# Designing a minibinder against an ester cyclase

A tryptophan lies on an exposed strand of the ester cyclase from Rosenbergiella australiborealis, near hydrophobic side chains and the face of a helix. Our 81-residue minibinder is modelled against this site.

Target sequence: MSYYDASVGKPVVGKQQATHDVVKTFVDAVPDLRWEMTSKPVYNGDTIAFQWRFTGINDGAWAGTPATHKKISFDGVSFIRVAQGKIIYQGDYYDSKKLTDELK

Starting binder: GMYTYEGENYIVMLPFLGSIPEAEAKKYADPDSDDPNKRYKSGTLYRINLKTGEEETIQVPPAKSYDALIERAEKVVEENQ

Backbone model:
Amino acid sequence: MSYYDASVGKPVVGKQQATHDVVKTFVDAVPDLRWEMTSKPVYNGDTIAFQWRFTGINDGAWAGTPATHKKISFDGVSFIRVAQGKIIYQGDYYDSKKLTDELK
Amino acid sequence: GMYTYEGENYIVMLPFLGSIPEAEAKKYADPDSDDPNKRYKSGTLYRINLKTGEEETIQVPPAKSYDALIERAEKVVEENQ
Repeated sequence: MSYYDASVGKPVVGKQQATHDVVKTFVDAVPDLRWEMTSKPVYNGDTIAFQWRFTGINDGAWAGTPATHKKISFDGVSFIRVAQGKIIYQGDYYDSKKLTDELK
Repeated sequence: GMYTYEGENYIVMLPFLGSIPEAEAKKYADPDSDDPNKRYKSGTLYRINLKTGEEETIQVPPAKSYDALIERAEKVVEENQ
């Protein structure tokens, strides 16, 4: 499985480490996070896509960067490719500049 | 980033990841939180049948940490395969 998150800016290989390391970074940084689907998924047999919104307050350290205590809110899309009953790619795409600006 | 799970005939996703206050979390029979300053984590599994495209949501009981929520979600996936 290859995993892309806009905060990293390049694919990471390995489902458990990439997904847990990247997702847990957000969970630790935003203890009150809400990560919610905002559209019905589109599915065509080998591809799944849906919109989401991430909200919360940066009350935890962000991969070693101190907490800012600022509210963040940003929208994104998950794009998922499937082959042979397995996820071979997941991309989480969003405006990373908006996120960075909200933390200034 | 959203967390996702793979089932034998399903793709299972955790697209609703959130936190709930301790007072609300007490409804889910986990009264012994060992971290009273952390919010309980909650999630909703969303699964898609790879042959039919049929969709289903499954609520994951709230847990006292992200790691505990992921463990519960994995058990729910196994039980619903």

Every structure here is computed, and calculation rather than measurement decides whether a change helps, hurts or leaves binding alone. Each variant is built on the working design, the best so far, and compared with it. Changes are always made in the binder.

## Around the rim of the interface

What happens when Ser19→Gln, in the second strand, is combined with Glu55→Tyr, in the fourth? The pair is predicted to be neutral. Ser19 hydrogen-bonds to the backbone of the target's Pro31 and Leu33, whereas glutamine only grazes its Arg34. Tyr55 gains packing against the target's Met37, and the binder shifts. Gains and losses may cancel, and the starting sequence remains the working design.

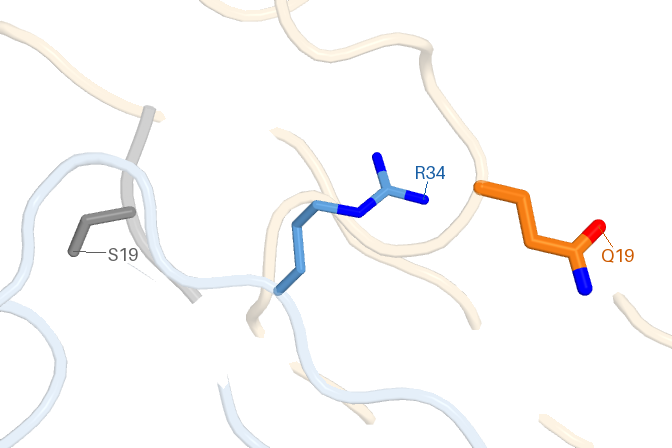
Ser19→Gln near the target's Arg34, with the old binder overlaid on the new pose; old side chains are gray, new ones orange and target residues blue. Throughout, dashed lines are the polar contacts of just the one model drawn; the text goes by what most predictions agree on, which may be fewer bonds.

How does Gly53→Ile fare in the fourth strand? It is predicted to weaken binding greatly. The glycine lies just within reach of the target's Tyr43, and with isoleucine the model cannot place the binder reliably. A branched side chain may crowd the target or strain a backbone shape that suits glycine.

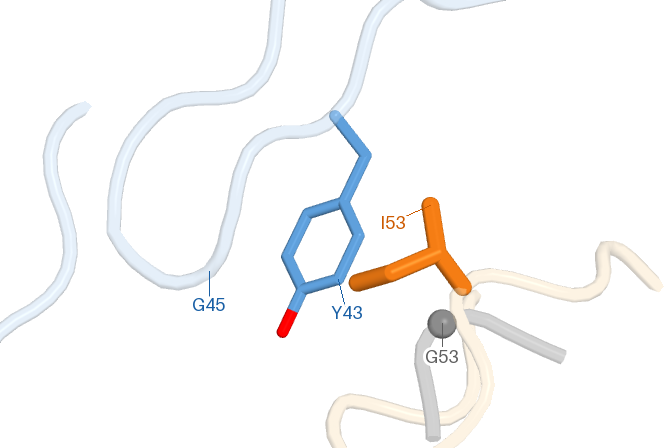
Gly53→Ile overlaid on the earlier pose, beside the target's Tyr43 and Gly45.

What about Leu50→Trp in a loop, together with Tyr66→Val in the second helix? The calculation disfavors this variant. Leu50 only brushes the target's Val82, while Tyr66 rests on Val23, Lys24 and Val27 of a target helix. No dependable pose emerges, so added bulk in the loop and lost coverage of the helix are both possible causes.

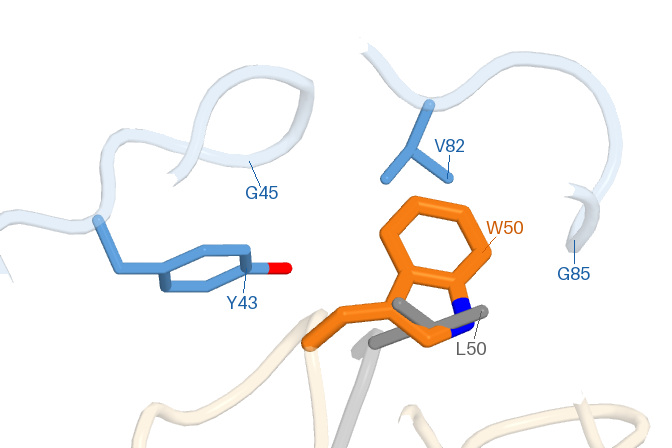
Leu50→Trp overlaid on the earlier pose, near the target's Tyr43, Val82 and Gly85.

And if Leu50→Arg is made alone? Predicted binding holds steady. Arginine trades a faint contact with the target's Val82 for equally faint ones with its Tyr43 and Asp46, and the binder's Glu55 gains a salt bridge to the target's Lys40. Position 50 seems exposed enough to accept a flexible, charged residue, but the change is not kept.

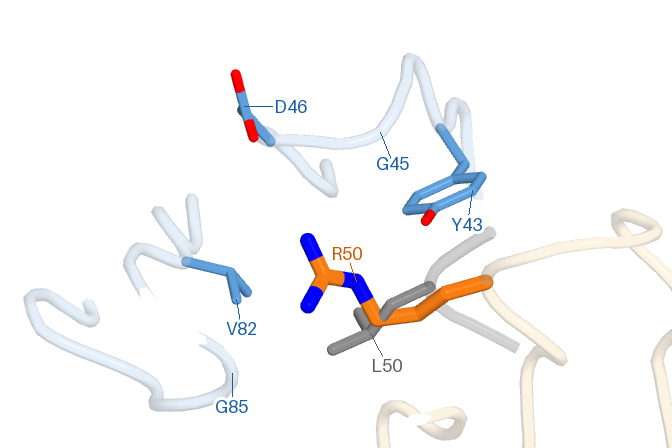
Leu50→Arg among the target's Tyr43, Asp46 and Val82.

What does the loop change Ser65→Thr do? The calculation finds little difference. Neither residue makes lasting contact with the target, so the extra methyl group presumably has nothing to engage. Serine stays.

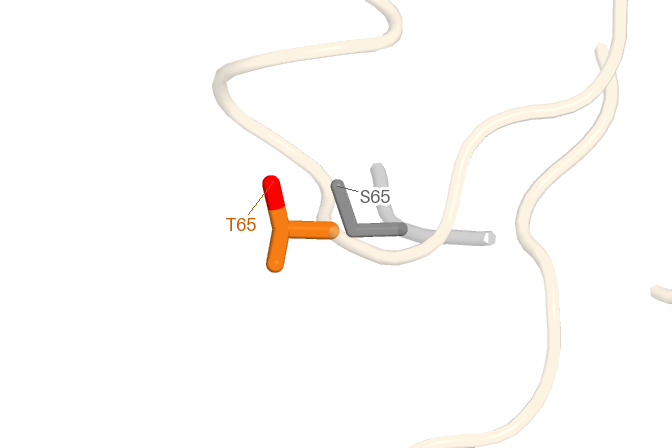
Ser65→Thr, with no target residue near enough to draw.

How does Thr4→Gln, in the first strand, combine with Gly53→Leu? Together they are predicted to be deleterious. Thr4 packs against the target's Ile87 in the working design, but the variant's placement is too uncertain to read contacts from. Both replacements for Gly53 have now given this uncertainty, suggesting a need for glycine, although Gln4 could contribute here.

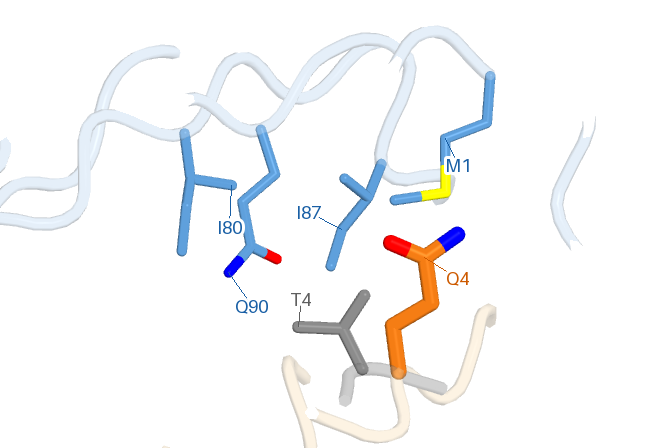
Thr4→Gln near the target's Ile80, Ile87 and Gln90.

## The target's helix and the binder's first strand

What follows from Ser19→Phe with Tyr66→Phe? This pair is predicted to diminish binding. Phe66 keeps the tyrosine's contacts on the target helix and adds Thr19. Phe19 meets the target's Pro31 but gives up serine's backbone pairing with Leu33. The pose moves, and the binder's Pro15 leaves the target's Met37 and Phe50. That rearrangement may be the cost, though it cannot be assigned to either change.

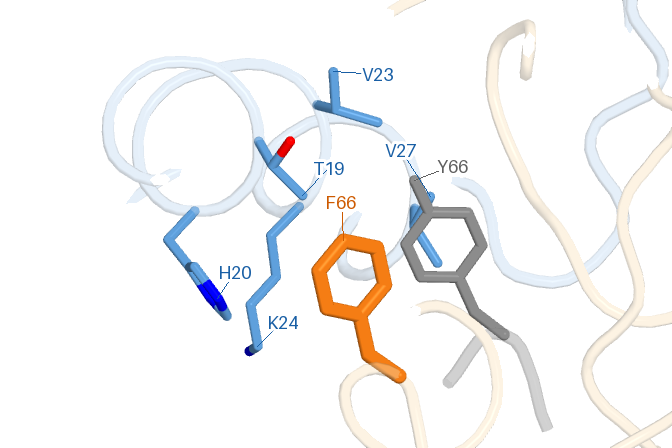
Tyr66→Phe against the target's Thr19, Val23, Lys24 and Val27.

What is the effect of Glu6→Ile in the first strand? Binding is predicted to weaken. Glutamate lies against the target's Lys86 and Ile87 and hydrogen-bonds to the Ile87 backbone. Isoleucine packs on the target's Val82 and Gly85 instead, displacing or replacing the contact that the binder's Ile11 made with Val82. An exposed backbone group needs a polar partner, which hydrocarbon cannot supply, and this probably explains the loss.

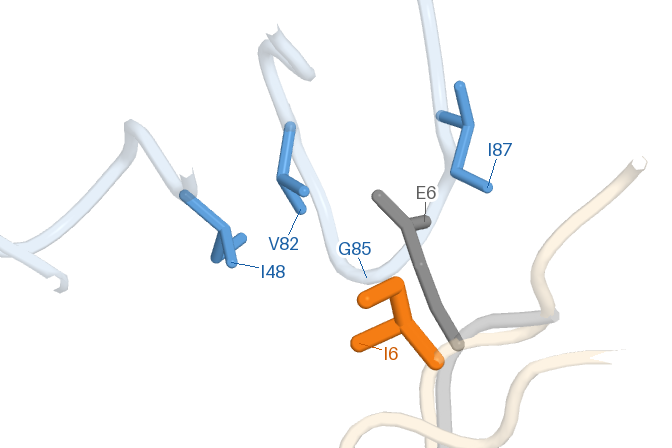
Glu6→Ile near the target's Val82, Gly85 and Ile87, with the old binder overlaid on the new pose.

Where do Gly1→Tyr, at the N-terminus, and Tyr66→Leu lead? They are predicted to leave binding about the same, and neither is kept. Gly1 skims the target's Trp35 and Asp92, while tyrosine reaches its Val23. Leu66 covers the same helix residues as Tyr66, suggesting that an aliphatic side chain can serve there, at least in this combination.

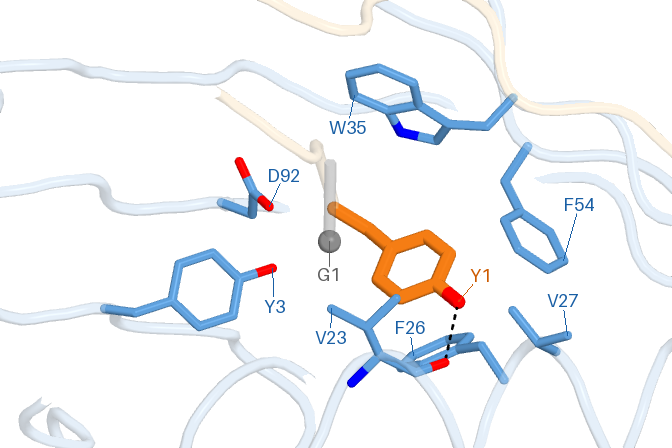
Gly1→Tyr near the target's Val23, Trp35 and Asp92.

## The binder's second strand and its surroundings

What does Pro15→Glu do in the second strand? It is predicted to strengthen binding greatly. Proline packs against the target's Met37 and Phe50. Glutamate keeps the Met37 contact, adds Glu36 and hydrogen-bonds to the Met37 backbone. The binder's Met2 also settles against these two residues, and its Gly1 bonds to the target's Tyr3.

The new hydrogen bond probably helps, and so may the removal of proline, which lacks a backbone NH and fits poorly within a sheet. This variant becomes the working design.

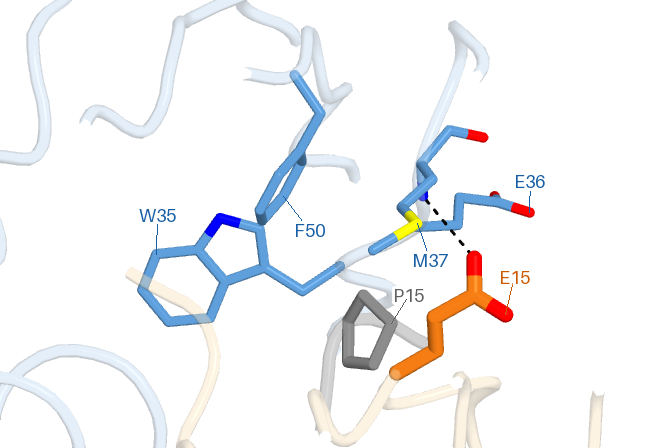
Pro15→Glu beside the target's Trp35, Glu36, Met37 and Phe50.

Two residues earlier, how does Met13→Ser fare? The calculation strongly disfavors it. Methionine packs against the target's Met37 and Phe50, which serine can hardly reach. Shortening the side chain likely leaves this hydrophobic patch poorly covered, and a hydroxyl is little use against such a surface. Met13 stays.

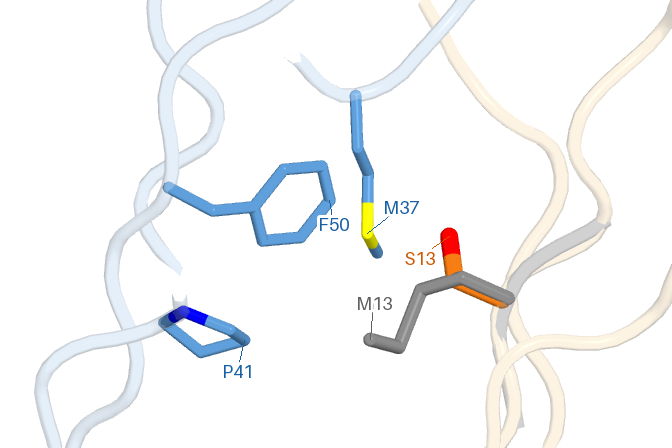
Met13→Ser facing the target's Met37, Pro41 and Phe50.

What comes of Tyr5→Phe in the first strand and Glu8→Lys in the following loop? The pair is predicted to be beneficial. Neither original residue contacts the target consistently, nor does Lys8, and Phe5 only grazes the target's Ile87. Elsewhere, the binder's Met2 gains packing on the target's Trp35, and Met13 on its Pro41. The changed residues' own contacts do not explain the gain, and neither can be credited alone. Both enter the working design.

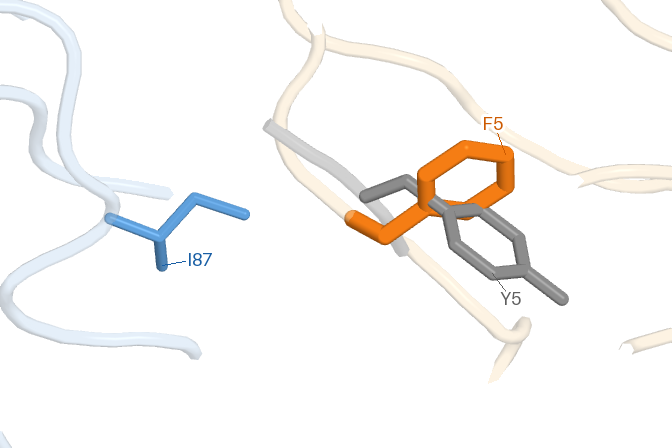
Tyr5→Phe near the target's Ile87.

## Along the target's tryptophan strand

How is Leu17→Arg received alongside Lys41→Tyr in the third strand? The variant is predicted to diminish binding. Leu17 now packs on the target's Arg34 and Glu36 and bonds to Arg34 through its backbone. Arginine loses that bond and puts two positive charges close together. Tyr41 packs on the target's Val27 but gives up lysine's salt bridge to Asp32 and hydrogen bond to the Pro31 backbone. Either change could be costly.

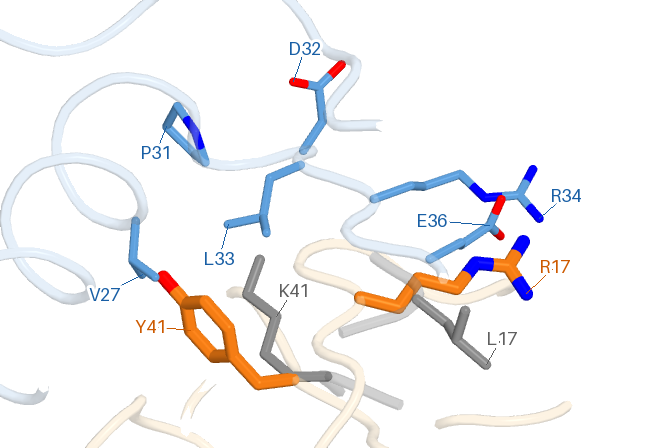
Leu17→Arg and Lys41→Tyr near the target's Val27, Pro31, Asp32 and Arg34.

What if Leu17→Arg is paired with Phe16→Leu instead? This time the predicted effect is neutral, and the working design stands. Leu16 loses phenylalanine's packing on the target's Leu33 but preserves the backbone pairing with Trp35. Arg17 again sits near the target's Arg34, so that repulsion appears tolerable. This points to Lys41→Tyr as the likelier problem in the previous variant, without isolating it.

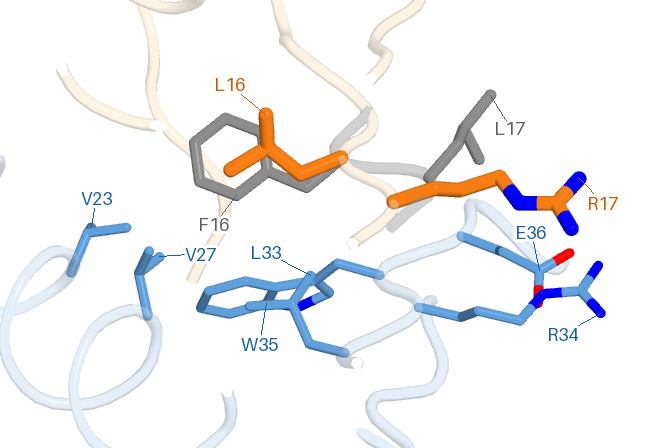
Phe16→Leu and Leu17→Arg along the target's Leu33, Arg34, Trp35 and Glu36.

What does Glu6→Ile do in the current design, accompanied by Leu17→Tyr? The calculation disfavors the combination. Tyr17 keeps leucine's packing partners but loses the backbone bond to the target's Arg34. Ile6 packs against the target's Val82, Gly85, Lys86 and Ile87, yet forfeits both the Ile87 backbone bond and a salt bridge that Glu6 now makes with Lys86. As with Glu6→Ile alone, hydrophobic contact seems a poor substitute for polar bonds.

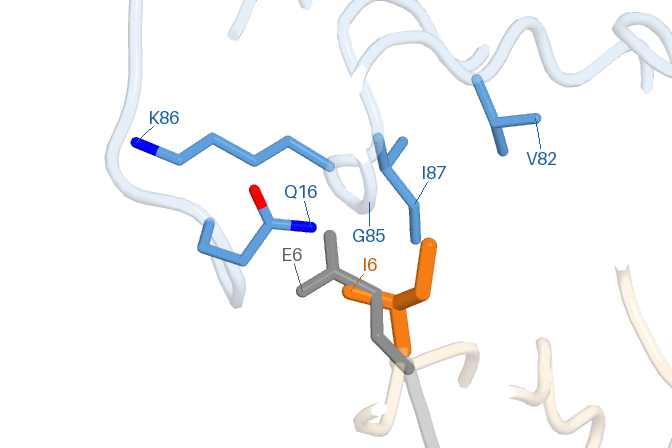
Glu6→Ile beside the target's Val82, Gly85, Lys86 and Ile87.

What is the result of Glu15→Phe with Glu55→Asp? Binding is predicted to weaken. Asp55 retains the salt bridge to the target's Lys40, though with less packing. Phe15 lies against the target's Trp35, Met37 and Phe50, but the hydrogen bond to the Met37 backbone disappears. The binder's Gly1 also loses its bonds to the target's Tyr3 and Asp5. The aromatic packing apparently fails to repay these losses.

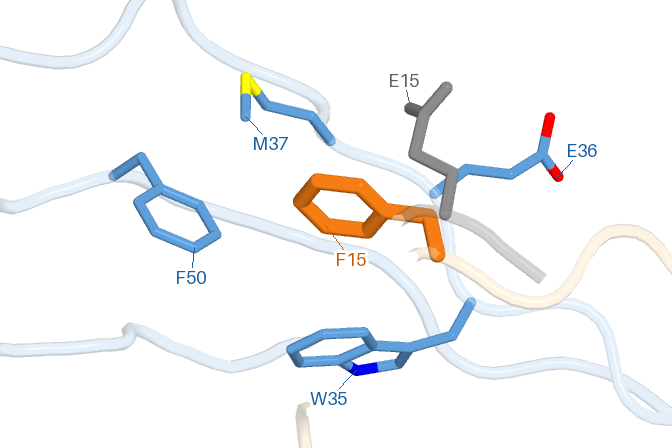
Glu15→Phe among the target's Trp35, Glu36, Met37 and Phe50.

And Glu15→Phe with Leu17→Asn? This too is predicted to be deleterious. Asn17 makes only glancing contact with the target's Leu33 and Arg34. Phe15 again packs broadly without bonding to the Met37 backbone, and the binder's Met2 loses the target's Trp35 and Met37. Since both phenylalanine variants decline, position 15 probably prefers glutamate, although each carries a second change.

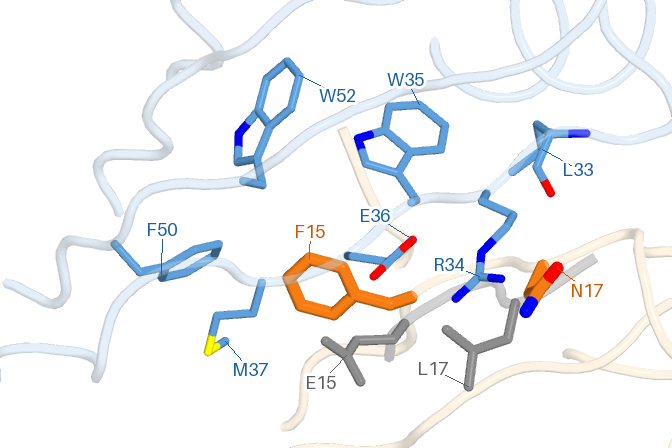
Glu15→Phe and Leu17→Asn near the target's Arg34, Trp35, Met37 and Phe50.

## What this target wants

The best design overall carries Tyr5→Phe, Glu8→Lys and Pro15→Glu. The calculation favors it strongly over the start and models its interface with confidence.

Final binder: GMYTFEGKNYIVMLEFLGSIPEAEAKKYADPDSDDPNKRYKSGTLYRINLKTGEEETIQVPPAKSYDALIERAEKVVEENQ

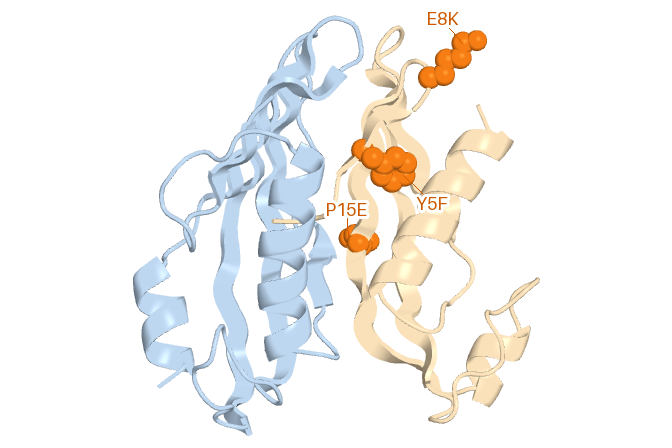
The final complex, with the target pale blue, the binder pale orange and side chains that differ from the start as orange spheres.

The predictions favor a binder strand paired along the target's exposed strand, with the backbones of Phe16 and Gly18 bonding to the target's Trp35 and Leu33. Beside this pairing, they favor a long hydrophobic side chain at binder position 13, covering the target's Met37 and Phe50. The binder's Met2, Ile11, Tyr46 and Ile48 extend the modelled packing, and a sizeable side chain at 66 meets the target's helix.

Polar partners are favored where the target exposes backbone or charge: glutamate at binder position 15 for the Met37 backbone, glutamate at 6 for Lys86 and the Ile87 backbone, and probably lysine at 41 for Pro31 and Asp32. Phe5 and Lys8 are favored as a pair, for unclear reasons, while positions 50 and 65 show some tolerance.

The predictions argue against proline at 15, serine at 13, bulk in place of Gly53, and trading these polar bonds for more hydrophobic contact.